Mutating a nanobody against a DUF1292 domain protein

The surface this nanobody covers is mostly helical, a patch of leucine, isoleucine and phenylalanine side chains bordered by acidic residues. It belongs to a DUF1292 domain-containing protein from Eubacteriales. All the structures and binding outcomes below come from computation, and none has been measured.

Target: MLEIKTSSGFEIEINEQVLDNMELIDALSELEDNEFAISKVTLLVLGKEGKKRLYDHLRREDGTVPVQKVADEIGEIFTSQTGEAGKN

Starting nanobody: QVQLQESGGGLVQAGGSLRLSCAASGTIDGIVFMGWYRQAPGKERELVAGILAGGYIVYADSVKSRFTISRDNAKNTVYLQMNSLKPEDTAVYYCAATYLKGGARSYWGQGTQVTVSS

The predicted pose of the binder on its target:
């Protein structure tokens, strides 16, 4: 399990085995052509509960969740997996 | 902007080897995945091998044990060593990068032909 804290303060534990998943790689390849693929990537990396927690963390006062912020958090989770999870 | 420069394709006899290279340049700090896809005539593009930013490596089942992907972080270059090549490996090979910062983007190389004659 990796413990990750992003620069926005979102914290989560991730099972490293979720990254060894061809469906995740397929979803990443679809991002250019399918704006909804980020939702699938988020589910595959964080699971249902983690996705909900991330959306709640990023939710605006009007109740919407910004797509670009979700993408940024997921990108940060991928790039911070060298054992430095939780640092800014 | 990310630019991908591919090299290394060509014609080879069955059983032979080729090494593909893909150098990434530009704003590369958001790249979360780099890999190789291939597309044979009349077939869908398929993943061959890839590396996630954290270092996890994935392979298509059809190329496991024959192909090896590696990364030189100093050069931001990904390599695909293709050994024991078969005629069914004949395809256009594309380097791709997934970028995930300030939005999601895919970047693709121009493709390089690999032809394996029997």

Numbering runs sequentially along each chain, with no antibody scheme. Mutations are always in the nanobody, and each mutant is built on and compared with the parent sequence, meaning the best design up to that point.

The first mutant is L52F, in CDR2, where the leucine rests on target L19, I25 and F78. The change is predicted to help binding, so it joins the parent sequence. F52 touches target L19, L28 and F78, and binder G54 gains a backbone hydrogen bond to target T82. The larger ring probably fills this hydrophobic patch better.

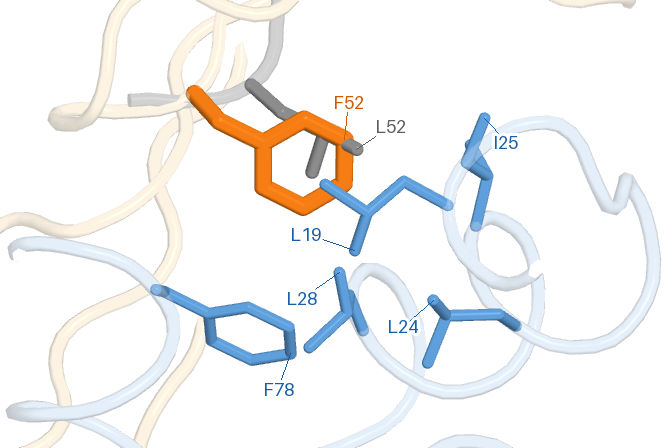
L52F beside target L19, I25, L28 and F78, with the old side chain gray, the new one orange and the target blue. These views use one predicted model apiece and draw its polar contacts as dashes; the text goes by what most predictions agree on, which may be fewer bonds.

G102Y replaces a CDR3 glycine whose backbone hydrogen bonds to target Q68 and D72. Under this mutation, predicted affinity moves downward. Only the D72 bond survives, and the ring finds nothing to lie against, so it may simply disturb the loop.

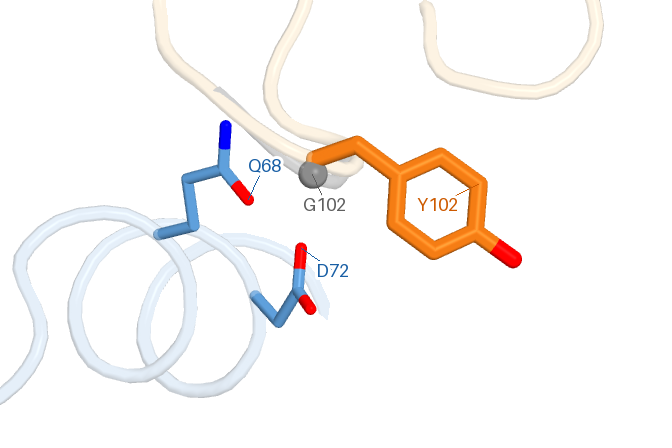
G102Y with target Q68 and D72.

V32Y enlarges a CDR1 residue sitting on target G75 and F78. Against the parent sequence, it is modelled as weaker. Tyrosine touches the same residues, but binder G54 loses its bond to target T82 as CDR2 shifts toward target Q81. The extra bulk seems to displace the neighboring loop.

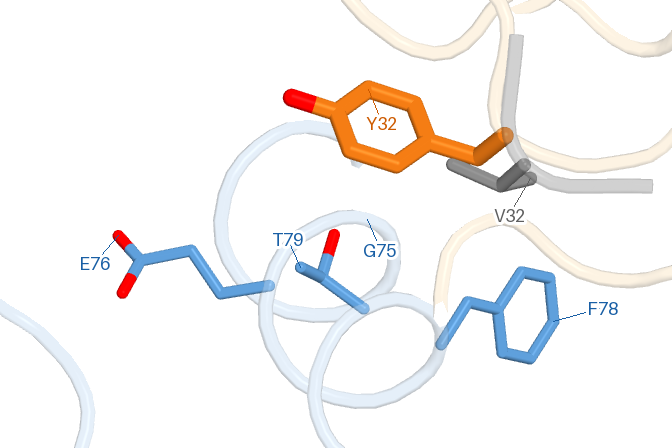
V32Y with target G75, E76, F78 and T79.

G55R alters a CDR2 glycine that only grazes target T82. It seems from the prediction that this mutant binds far less strongly, and it has no reliable placement on the target. So faint a contact cannot explain that; the turn may need glycine's backbone freedom.

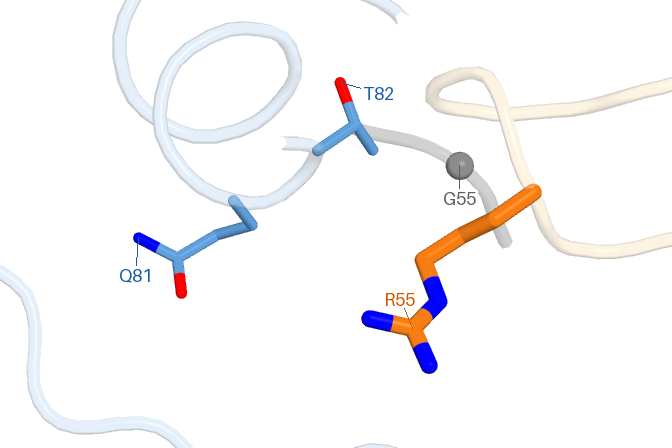
G55R with target Q81 and T82.

G54L+G55L+G102T+R105Y removes three glycines, including G54, whose backbone bonds to target F78 and T82, and G102, which bonds to Q68 and D72. R105 just brushes target L31. Here predicted binding drops sharply, and the complex is too uncertain to interpret. Lost glycine flexibility is plausible, but no single mutation can be blamed.

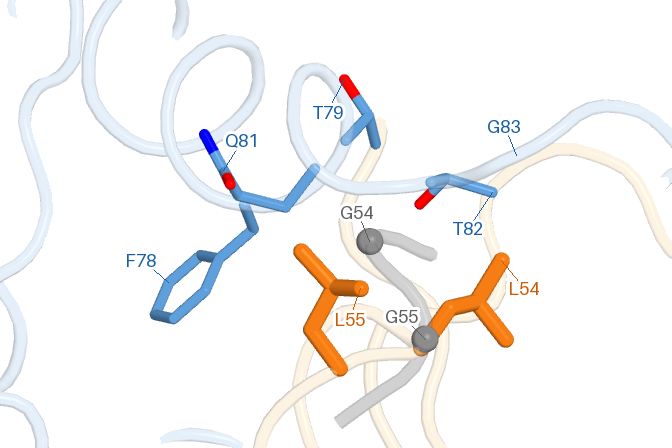
G54L and G55L with target F78, T79, Q81 and T82.

In A53L+K101H+G103Q+A104W, the alanines start on target T79 and L31 respectively, while K101 and G103 hardly reach the target. With these mutations, modelled binding weakens greatly. The nanobody docks differently, with L53 on target L28 and S29, and W104 among target L2, I14, L19, I77 and F78. The larger side chains may not fit the original arrangement.

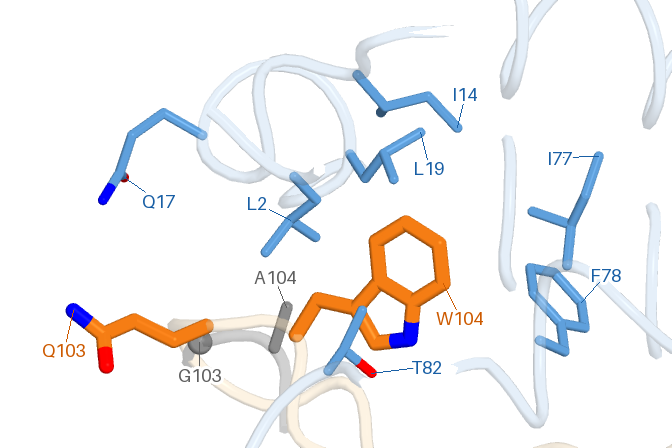
A104W and G103Q, with the parent overlaid, near target L2, I14, L19, I77 and F78.

T98A+L100F changes two CDR3 residues. T98 contacts target L28 and hydrogen bonds to its backbone, and L100 lies on target I74, G75 and F78. The pair is predicted to help binding and is carried forward. A98 still touches L28, while F100 spans target L28, L31, V41, A71 and I74. The ring plausibly reaches deeper between the helices, with alanine leaving it room, though neither mutation is tested alone.

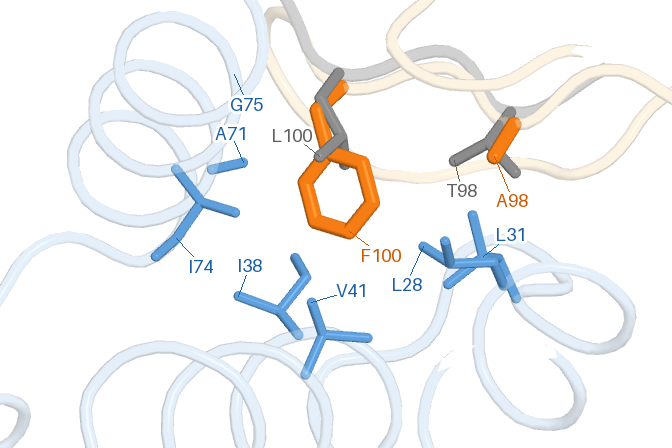
L100F and T98A with target L28, L31, V41, A71 and I74.

G103D adds a charge where glycine skims target I38 and A71. Under this mutation, computed affinity hardly moves, and the parent sequence stays. The aspartate sits near the like-charged target D33, and binder A104 loses its backbone bond to that residue. This edge of the interface seems forgiving.

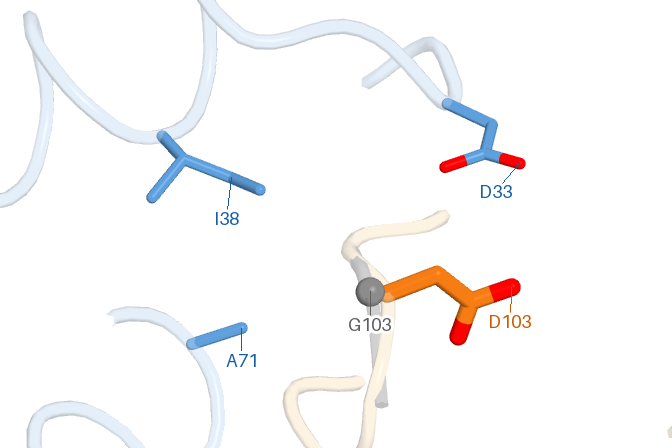
G103D with target D33, I38 and A71.

F100G removes the ring lying on target L28, L31, V41, A71 and I74. Compared with the parent sequence, the prediction is far weaker, with no dependable docking. Since this is a single mutation, it is good evidence that the side chain at 100 anchors the interface.

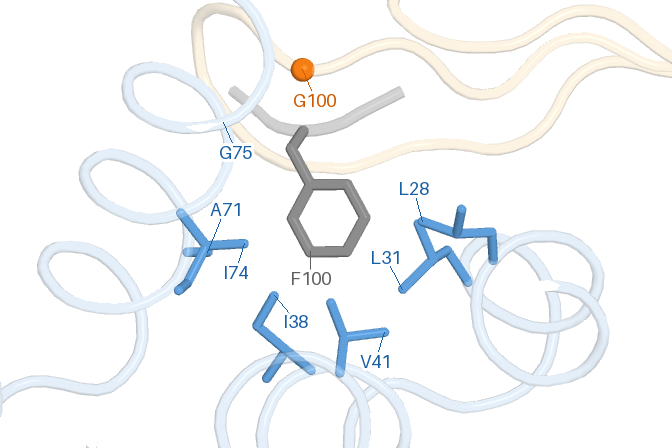
F100G with target L28, L31, V41, A71 and I74.

Next is Y56E+K101Y+G103M+S106R. Y56 covers target E16, L19 and D20, S106 hydrogen bonds to the target backbone from L28 to L31, and the other two make only glancing contact. This mutant appears to bind much less strongly in the model. R106 gains a salt bridge to target E32 but keeps only the S29 backbone bond, and E56 touches just L19. The lost bonds, or an acid placed near an acidic rim, could be responsible.

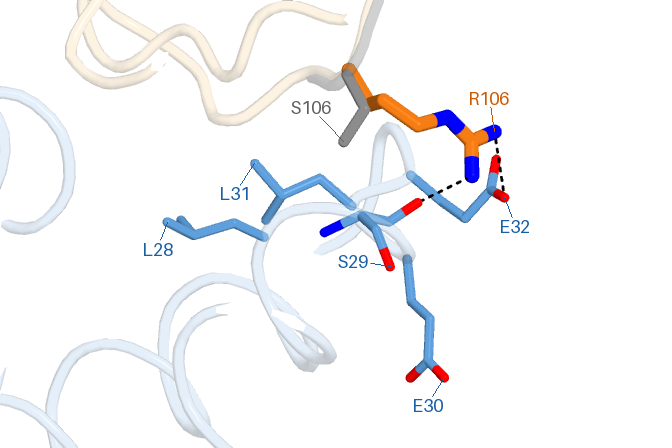
S106R with target L28, S29, E30, L31 and E32.

Y56N+R105S changes that same tyrosine, plus an arginine that now forms a salt bridge with target D33. Here predicted binding keeps steady, and the parent sequence is retained. N56 touches only target L19, and S105 hydrogen bonds to D33. Apparently neither the ring nor the salt bridge is essential.

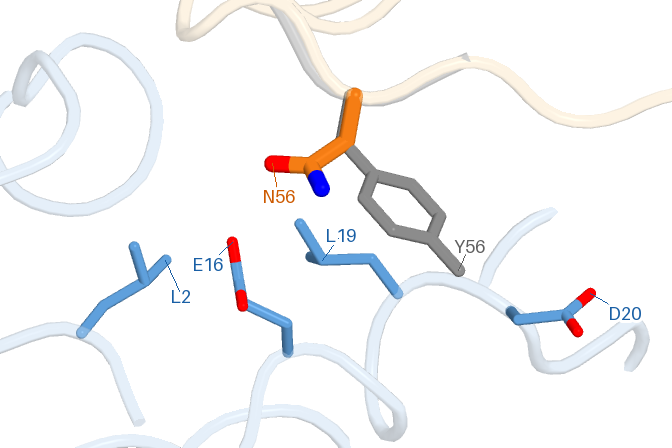
Y56N with target L2, E16, L19 and D20.

Y56L+S106G again replaces the tyrosine on target E16, L19 and D20, along with the serine bonded to the target backbone. With this pair, expected binding weakens badly. L56 keeps only L19, G106 makes no hydrogen bonds, and binder A104 and R105 lose their links to target D33. Since N56 gives up the same contacts without evident cost, S106G is the likelier cause.

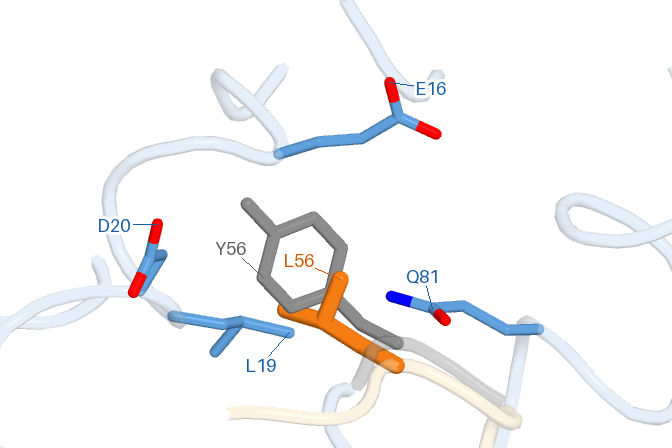
Y56L with target E16, L19, D20 and Q81.

V32R+F52H+Y56I+G103E touches all three CDRs. V32 sits on target G75 and F78, F52 on L19, L24, I25, L28 and F78, and Y56 around L19, while G103 is peripheral. The combination is predicted to hurt binding severely. R32 reaches the target G75 backbone, H52 contacts only L19, including a backbone hydrogen bond, and CDR3 loses its links to target D33. Polar groups may be poor substitutes on this greasy surface, but the effects cannot be separated.

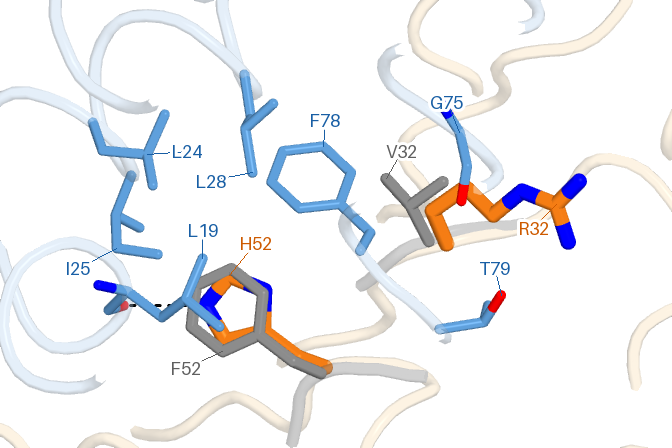
F52H and V32R with target L19, L24, I25, L28, G75 and F78.

A98I+A104M enlarges two alanines, the first on target L28, the second on L31 and I38 with a backbone bond to D33. Under these mutations, modelled affinity falls steeply. I98 still touches L28, but M104 keeps only I38, and binder F33 and S106 lose contacts with target L28. Crowding is a reasonable guess.

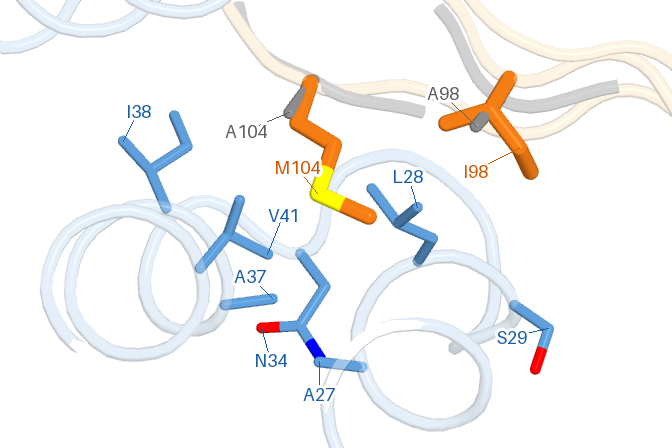
A104M and A98I with target L28, S29, I38 and V41.

F52Y+G103L+A104S+S106Y changes the ring on the target L19 and F78 patch, the peripheral glycine, the alanine on target L31 and I38, and the backbone-bonding serine. Relative to the parent sequence it is predicted to be stronger, and all four mutations are kept. Y52 stays on L19 and F78 and adds a hydrogen bond to the L19 backbone. Y106 lies across target L28, S29, L31 and E32, S104 touches L31, and L103 contributes little contact. The broad ring at 106 may make up for the serine's lost bonds, though the credit belongs to the set.

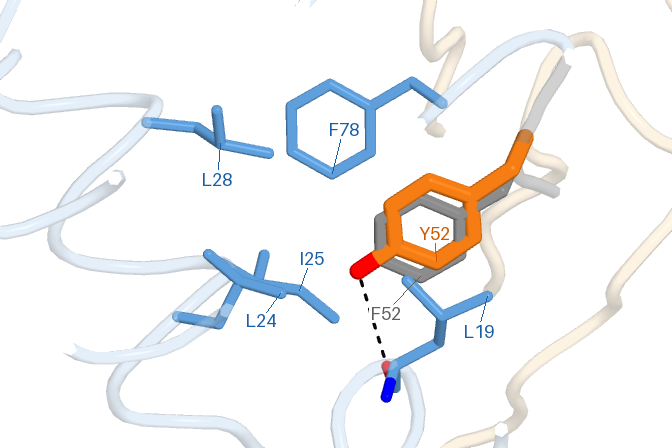
F52Y with target L19, L24, I25, L28 and F78.

Y52P+G54P+R105Q+Y106E replaces both of those tyrosines, the glycine bonded to target F78 and T82, and an arginine now barely reaching target L31 and E35. This mutant seems to bind far less strongly, and the model cannot place it with confidence. Prolines lack a backbone NH and may distort CDR2, while glutamate could be repelled by target E32.

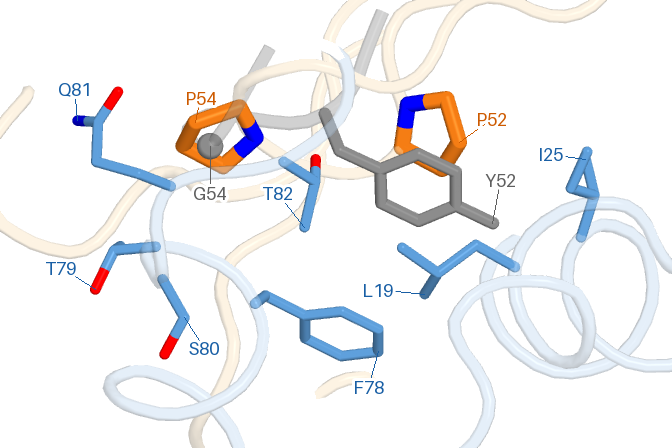
Y52P and G54P, overlaid on the parent's pose, with target L19, I25, F78 and T82.

G54A+F100I+G102V+L103I alters the same glycine, the ring between the target helices, the glycine bonded to target D72, and a leucine grazing target A71. Here computed binding falls a long way. A54 loses the backbone bonds and I100 no longer reaches target L28 or V41, although V102 keeps the D72 bond. Either loss could account for the drop.

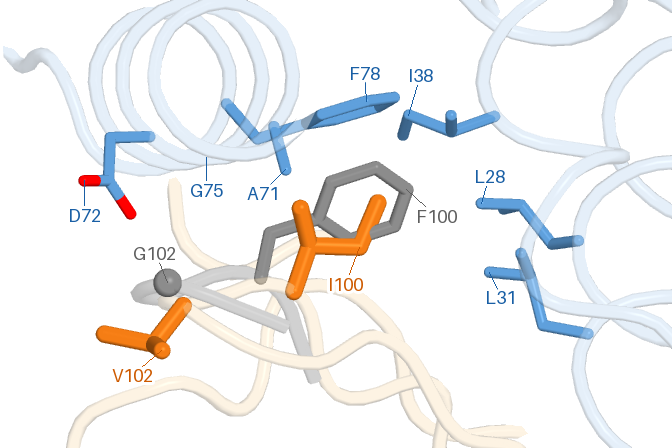
F100I and G102V with target L28, L31, I38, D72 and F78.

V32H+Y52W+Y56M+V58T changes the residues covering target G75, F78, L19, E16, D20 and T82. With these mutations, predicted binding weakens drastically, and no trustworthy complex emerges. Tryptophan may be too large at 52 or histidine ill suited to 32, but there are no contacts to settle it.

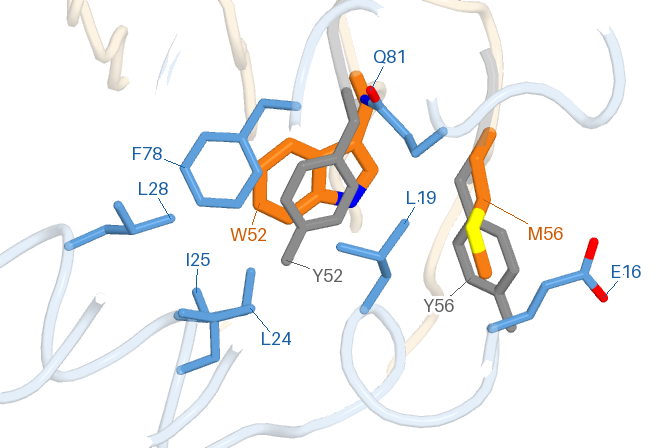
Y56M and Y52W with target E16, L19, I25, L28 and F78.

The best design overall carries L52Y+T98A+L100F+G103L+A104S+S106Y relative to the start. It is predicted to bind far better than the starting nanobody, with a confidently modelled interface.

Final nanobody: QVQLQESGGGLVQAGGSLRLSCAASGTIDGIVFMGWYRQAPGKERELVAGIYAGGYIVYADSVKSRFTISRDNAKNTVYLQMNSLKPEDTAVYYCAAAYFKGLSRYYWGQGTQVTVSS

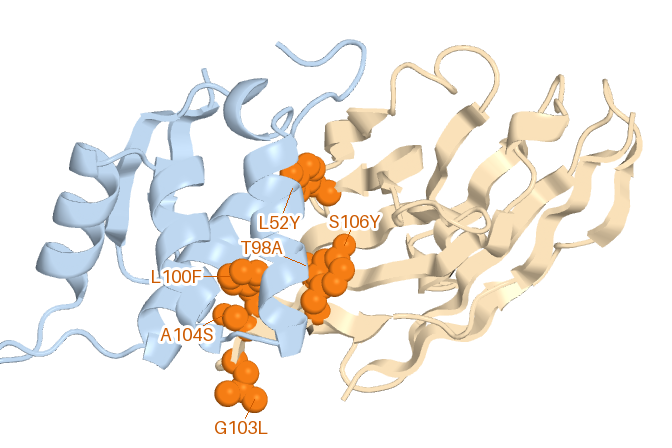
The final complex, with the target pale blue, the nanobody pale orange and the mutated side chains as orange spheres.

For this target, the predictions favor aromatic side chains on the hydrophobic face of the helices. The clearest are phenylalanine at binder position 100, between target L28, L31, V41 and I74, and phenylalanine or tyrosine at 52, against target L19 and F78. At 106, the favored designs have either serine bonding to the target backbone or tyrosine lying across target L28 to E32.

Around these, the predictions favor small residues: valine at 32, alanine at 98, alanine or serine at 104, and glycine at 54, 55 and 102, with 54 and 102 binding through their backbones. Positions 56, 103 and 105 look more tolerant. Avoid shrinking the ring at 100, replacing those glycines or adding bulk at the small positions, and do not expect a salt bridge to the acidic rim to make up for lost contacts. Many of these preferences come from combined mutations, so they are less certain than those tested singly.